Designing a minibinder against ribosomal protein uS15

The target is the bacterial small ribosomal subunit protein uS15.

Target sequence: MSITAERKAEVIKDNARDKGDTGSPEVQVAILTDRINTLTEHFKTHRKDNHSRRGLLMMVNKRRSLLDYLRKKDEGRYQALIAKLGLRK

Starting binder sequence: DILDILERILEIVDIISDDEDIIKQIRKLINEFRNGDLKDPEVQQRYDDLINKLVKLVLSEDIGLDEQEKLAKLIQEFMDAYEAAIDSQ

Structure prediction before any mutation:
Amino acid sequence: MSITAERKAEVIKDNARDKGDTGSPEVQVAILTDRINTLTEHFKTHRKDNHSRRGLLMMVNKRRSLLDYLRKKDEGRYQALIAKLGLRK
Amino acid sequence: DILDILERILEIVDIISDDEDIIKQIRKLINEFRNGDLKDPEVQQRYDDLINKLVKLVLSEDIGLDEQEKLAKLIQEFMDAYEAAIDSQ
Repeated sequence: MSITAERKAEVIKDNARDKGDTGSPEVQVAILTDRINTLTEHFKTHRKDNHSRRGLLMMVNKRRSLLDYLRKKDEGRYQALIAKLGLRK
Repeated sequence: DILDILERILEIVDIISDDEDIIKQIRKLINEFRNGDLKDPEVQQRYDDLINKLVKLVLSEDIGLDEQEKLAKLIQEFMDAYEAAIDSQ
């Protein structure tokens, strides 16, 4: 369940803090959220794919680590990001 | 090891879900694993069904980010422990 280069560029553009931002917590979390959502759709039709289940769980954990980092660094940015992406605290 | 992981999963599920069926499934698997029934096809099917339900809970809108992280980590540990136990028998 790879994100397309076009979709990744859209996610980067929509979440970049600055021109050229491809690595901030906001961008990384947004990419992970898009991948998680895409993989969730995959499970509607592939209910026994353990490889993809492990990948989903790893992405959830990585996203949480990035969110924790952002929250400690800048609570305002954290709150704005979770609201923008529809994530529940 | 596997039983400890399941007990921790049960604790989280009991907090976040009103679904008594998933709690019964967890308890049934605990008993089956305690009895050494890991390779029984019915036990393996119950394991797979439980994993699918737990992944669904991880993706639920009702779960907070903290519980999501904890449950996602525990599911990964559970899958790893189960596969190791199957390989050792």

Every structure and binding outcome described here is a computed prediction, and none has been measured in an experiment.

What happens with L59->F, E69->K and Q76->P? Binder L59, in helix 3, rests against target T40 and L56. In helix 4, E69 forms a salt bridge with target R64 while lying near target D68, and Q76 hydrogen-bonds to the backbone of target L57.

Prediction: The variant underperforms in silico, so the starting sequence remains the working design. No reliable bound structure emerges. Proline may disrupt helix 4, lysine may repel target R64, and phenylalanine may be too bulky, but these effects cannot be separated.

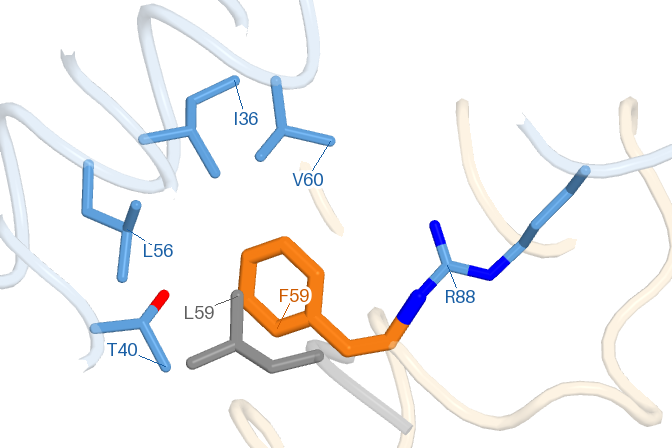
L59->F beside target I36, T40, L56, V60 and R88, with the old side chain gray, the new one orange and target residues blue. Dashes in these pictures mark polar contacts in a single prediction; the discussion ignores those that don't recur across predictions.

What about Q45->E, E69->S and Q76->M? Binder Q45, in helix 3, only grazes target K48, while E69 pairs with target R64 and Q76 lies against target L57.

Prediction: Computed binding goes up, and this becomes the working design. E45 forms a salt bridge with target K48, S69 hydrogen-bonds to target N61, and M76 covers target L57 and M58. Methionine plausibly suits that nonpolar patch better than glutamine, although any of the three substitutions could contribute.

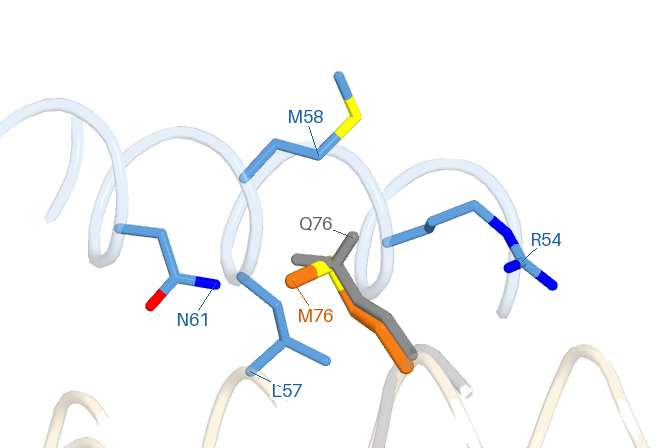
Q76->M beside target R54, L57, M58 and N61.

How does the binder respond to L59->G and E83->M? L59 contacts target T40 and L56, and E83, late in helix 4, makes a salt bridge with target R54.

Prediction: Predicted affinity rises, and both substitutions are kept. G59 just brushes target T40 and M83 has no lasting partner, but binder D48 and I51 gain contacts with target R53. Removing the leucine may let helix 3 settle better against the target.

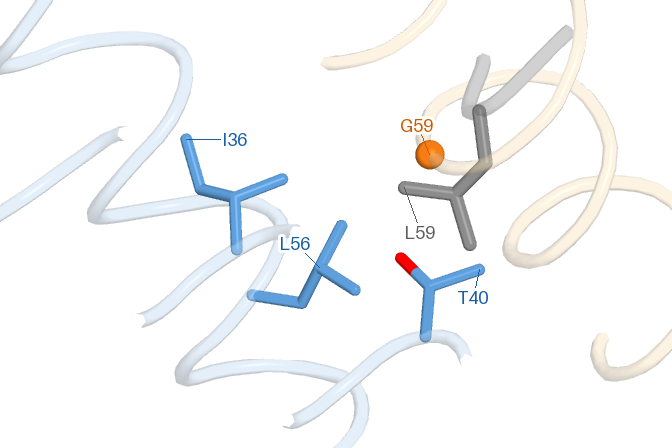
L59->G beside target I36, T40 and L56.

What follows from V58->A, E61->P and M83->E? Binder V58, in helix 3, touches target L57 and V60. Neither M83 nor E61, in the loop between helices 3 and 4, holds a steady contact.

Prediction: This variant outperforms the working design in silico and replaces it. E83 recovers the salt bridge with target R54 and hydrogen-bonds to target N50, while A58 and P61 make only glancing contacts. The restored charge pair is a likely contributor, which suggests that the previous gain came from glycine.

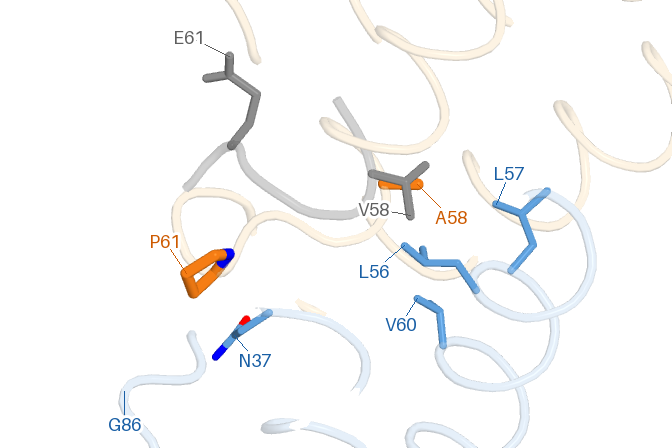
V58->A and E61->P beside target N37, L56, L57, V60 and G86.

What do V55->D and G64->Y do? Binder V55, in helix 3, sits among target F43, R53, L56 and L57. Loop residue G64 skims target R88 and K89.

Prediction: Predicted binding is reduced, and the pair is dropped. D55 gains a salt bridge with target R53 but loses valine's hydrophobic neighbors, while Y64 hydrogen-bonds to target R88. The new polar contacts probably do not repay the cost of putting a charge in a largely nonpolar site.

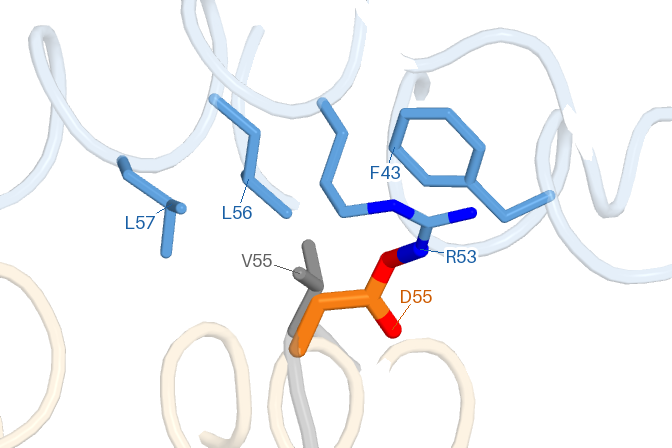
V55->D beside target F43, R53, L56 and L57.

Where do S69->E and D80->Y lead? Both lie in helix 4, where S69 now lightly touches target V60, N61 and R64, and D80 pairs with target R54.

Prediction: Predicted binding is essentially unchanged, and the working design stays. E69 forms a salt bridge with target R64, whereas Y80 finds no stable contact. Charge pairs gained and lost may roughly cancel.

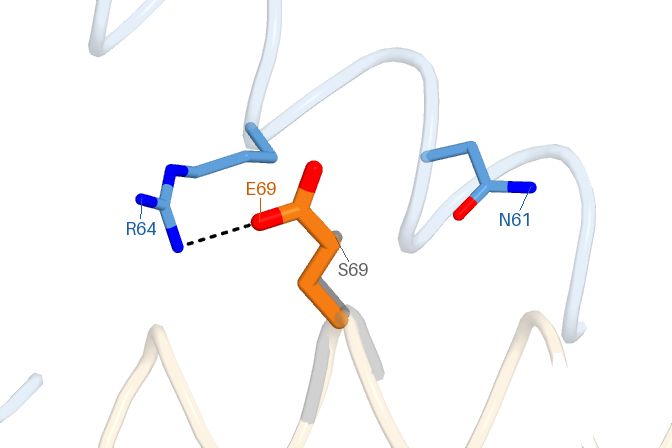
S69->E beside target N61 and R64.

What is the effect of P61->S, A72->L and E83->G? Binder P61 grazes target N37, G86 and R88. A72, in helix 4, faces target L57 and V60, and E83 engages target N50 and R54.

Prediction: Predicted affinity falls sharply, and nothing is kept. S61 makes a backbone hydrogen bond with target R88 and L72 extends to target N61, but G83 loses both partners. Leucine may be too large for the space between the helices, and glycine gives up a salt bridge as well as helix stability.

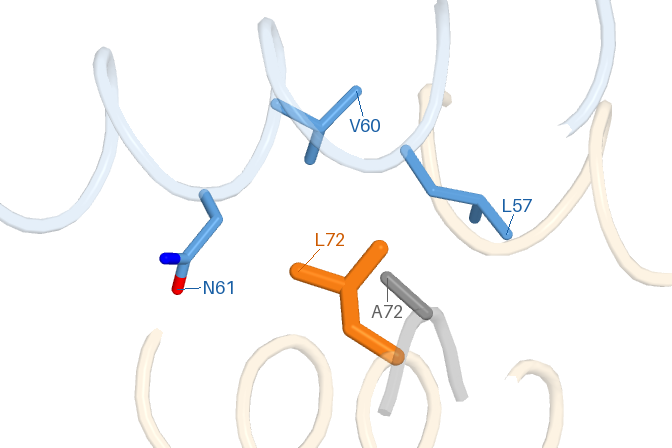
A72->L beside target L57, V60 and N61.

How do G59->V and E83->A fare? Binder G59 lies in faint contact with target I36, N37, L56 and V60, while E83 still holds target N50 and R54.

Prediction: Computed binding goes down, so G59 and E83 stay. V59 presses against target I36 and L56, A83 has no steady partner, and binder E45 and D49 lose salt bridges with target R47. A side chain at position 59 may displace helix 3, though losing E83 could also explain the result.

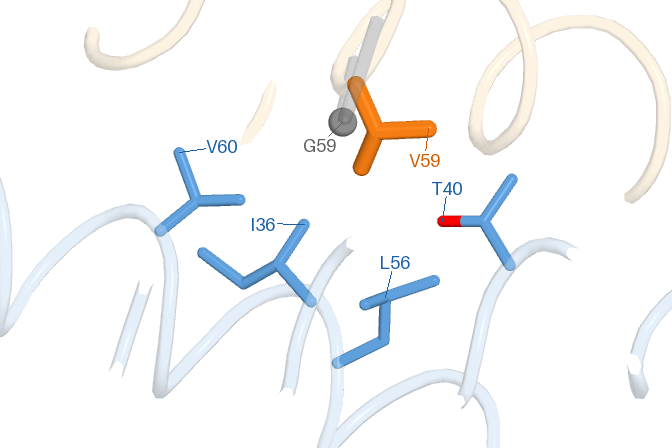
G59->V beside target I36, T40, L56 and V60.

What comes of Y47->V, M76->V and E83->L? Binder Y47, in helix 3, brushes target R53, M76 lies on target L57, and E83 bonds with target N50 and R54.

Prediction: The variant underperforms by a wide margin in silico and is set aside. V47 makes no lasting contact, V76 still touches target L57, and L83 hardly reaches target R54. Binder E45 also loses its salt bridges with target R47 and K48. Lost charge pairing may matter, as may valine's modest helix propensity.

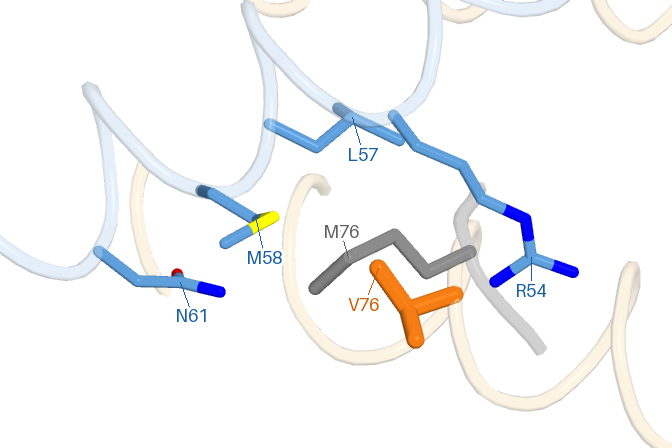
M76->V beside target R54, L57, M58 and N61.

What if the start of helix 4 takes D66->G and Q68->D? Binder D66 forms a salt bridge with target R64, and Q68 hydrogen-bonds to target R63.

Prediction: Predicted affinity falls, and neither substitution is carried forward. D68 pairs with both arginines, but G66 scarcely touches target R64, and binder L65 loses its contact with target L87 and its backbone hydrogen bond to target R64. Moving the charge may unsettle the neighboring leucine.

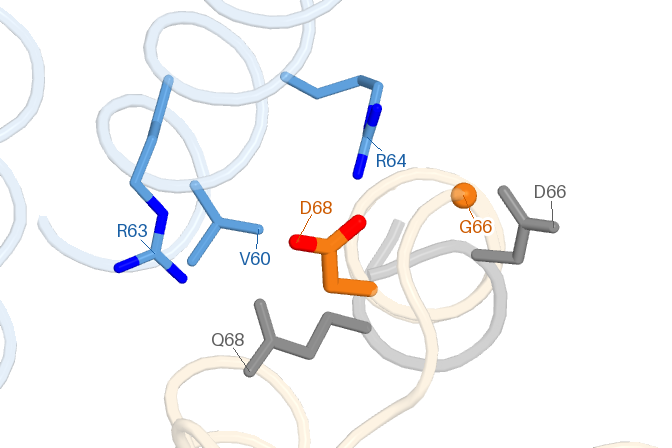
Q68->D and D66->G beside target V60, R63 and R64.

How about I63->M with A72->V? Binder I63, in the loop, grazes target R88, and A72 sits against target L57 and V60.

Prediction: Predicted binding is greatly reduced, leaving the working design as it is. M63 has no steady contact and V72 adds target N61, while binder L65 loses target L87 and its backbone bond with target R88. Both variants that enlarge A72 do badly, which suggests a tight space, although neither changes that position alone.

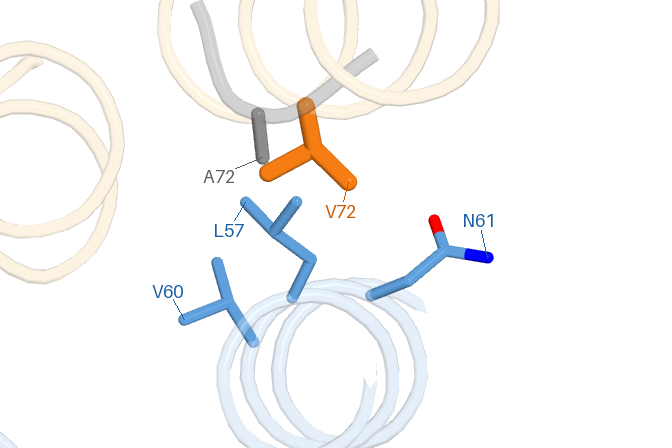
A72->V beside target L57, V60 and N61.

What do I63->F, L65->F and M76->L bring? Binder I63 skims target R88, and M76 touches target L57. L65, early in helix 4, nestles among target L67, L87 and R88.

Prediction: Computed binding stays about level, and the variant is not adopted. F63 remains peripheral, and L76 contacts target R54 and L57. F65 keeps leucine's neighbors and also lies against target R64, Y78 and K89. Positions 65 and 76 appear to tolerate these hydrophobic replacements, but the wider contact brings no net gain.

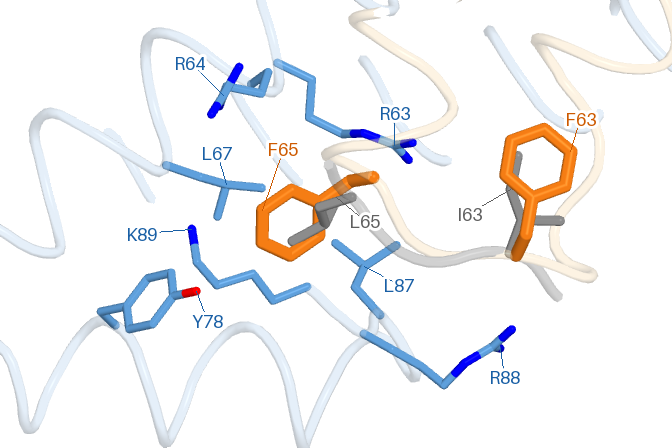
L65->F and I63->F beside target R63, R64, L67, Y78, L87, R88 and K89.

What results from K56->V and G64->A? Binder K56, in helix 3, leans on target T40, and G64 lightly touches target R88 and K89.

Prediction: Predicted binding is improved, and both substitutions enter the working design. V56 rests against target F43 and K44, while A64 touches as lightly as glycine did. Binder N52 shifts its hydrogen bond from the backbone of target R47 to that of target F43. Valine plausibly helps by adding nonpolar contact and removing a positive charge near a basic surface.

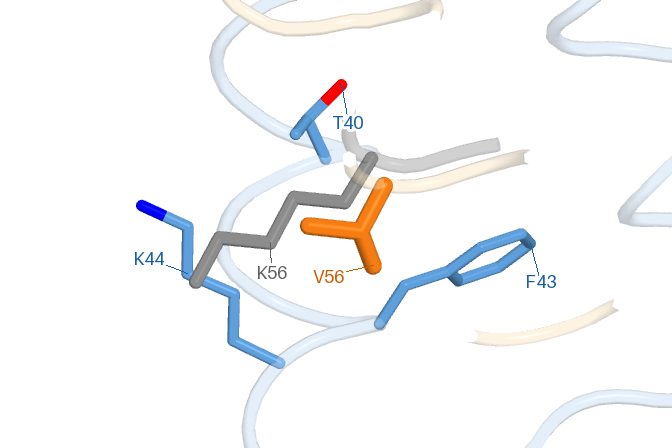
K56->V beside target T40, F43 and K44.

How do Q25->R, D48->N and I51->A compare? Binder Q25, in helix 2, has no steady target contact. In helix 3, D48 forms a salt bridge with target R53, and I51 lies along the same arginine.

Prediction: The variant performs about equally in silico and is not kept. R25 stays out of contact, N48 hydrogen-bonds to target R53, and A51 still touches it. New contacts, including a salt bridge from binder E45 to target R47, may offset the lost charge pair.

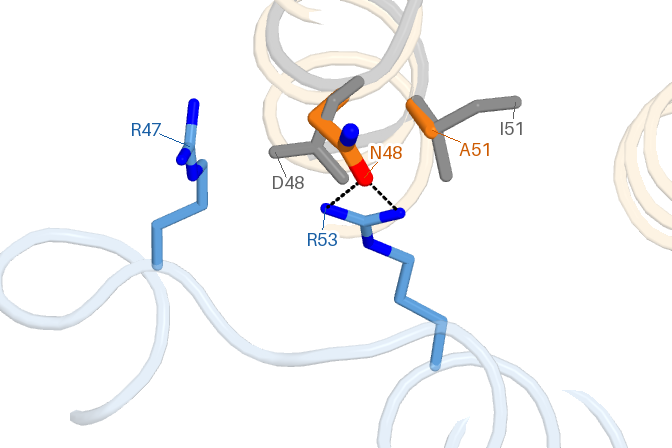
D48->N and I51->A beside target R47 and R53.

What happens with N52->A, L65->R and E83->M? Binder N52 bonds to the backbone of target F43, and E83 engages target N50 and R54. L65 sits among target L67, L87 and R88, with its backbone bonded to target R64 and R88.

Prediction: Computed binding goes down steeply, and all three are discarded. A52 touches target R47 without a hydrogen bond, R65 keeps only faint contacts, and M83 has no steady partner. Arginine probably suits this hydrophobic site with its basic rim poorly, although the other losses may share the blame.

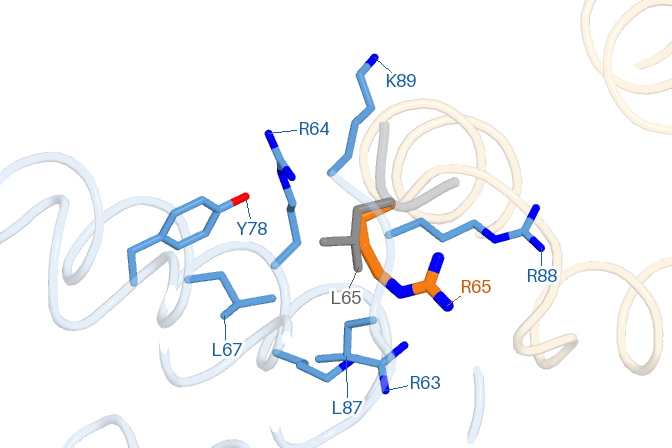
L65->R beside target R63, R64, L67, Y78, L87, R88 and K89.

What about D14->I and D62->E? Binder D14, in helix 1, holds no contact with the target, while loop residue D62 makes a backbone hydrogen bond to target R88.

Prediction: Predicted affinity is about the same, so the working design stands. I14 remains out of contact and E62 keeps the bond, presumably because a backbone interaction depends little on side-chain length.

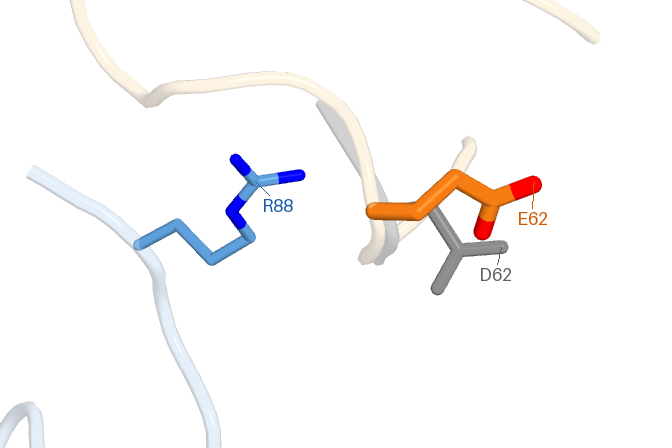
D62->E beside target R88.

The best design overall carries Q45->E, K56->V, V58->A, L59->G, E61->P, G64->A, E69->S and Q76->M. It far outperforms the starting binder in silico, and its interface is modelled with confidence.

Final binder sequence: DILDILERILEIVDIISDDEDIIKQIRKLINEFRNGDLKDPEVQERYDDLINKLVVLAGSPDIALDEQSKLAKLIMEFMDAYEAAIDSQ

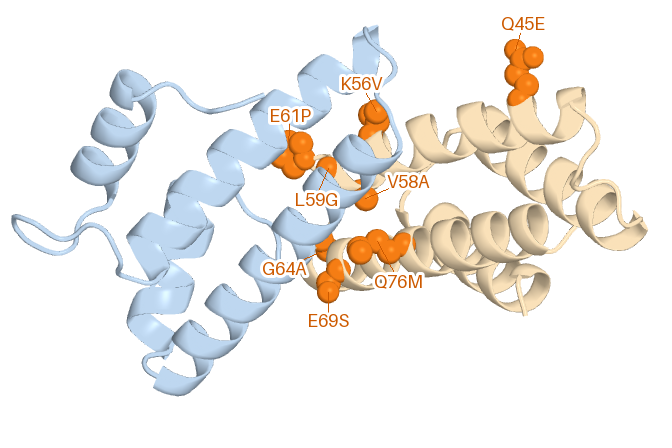
The final complex, with the target pale blue, the binder pale orange and side chains that differ from the start shown as orange spheres.

What, then, does this target want from a binder? The predictions favor hydrophobic contacts along binder helices 3 and 4: V55 among target F43, L56 and L57, V56 against target F43, leucine or phenylalanine at 65 beside target L67 and L87, and methionine or leucine at 76 over target L57. They also favor keeping two positions small, with glycine at 59 and alanine at 72.

Around these, the predictions favor acidic or polar side chains facing the target's arginines: aspartate or asparagine at 48 for target R53, D66 and Q68 for target R64 and R63, and E83 for target R54. They disfavor variants with a charge at 55 or 65, more bulk at 59 or 72, or proline or valine at 76. Because the substitutions come in groups, each of these preferences is an inference, and an added contact does not by itself mean better predicted binding.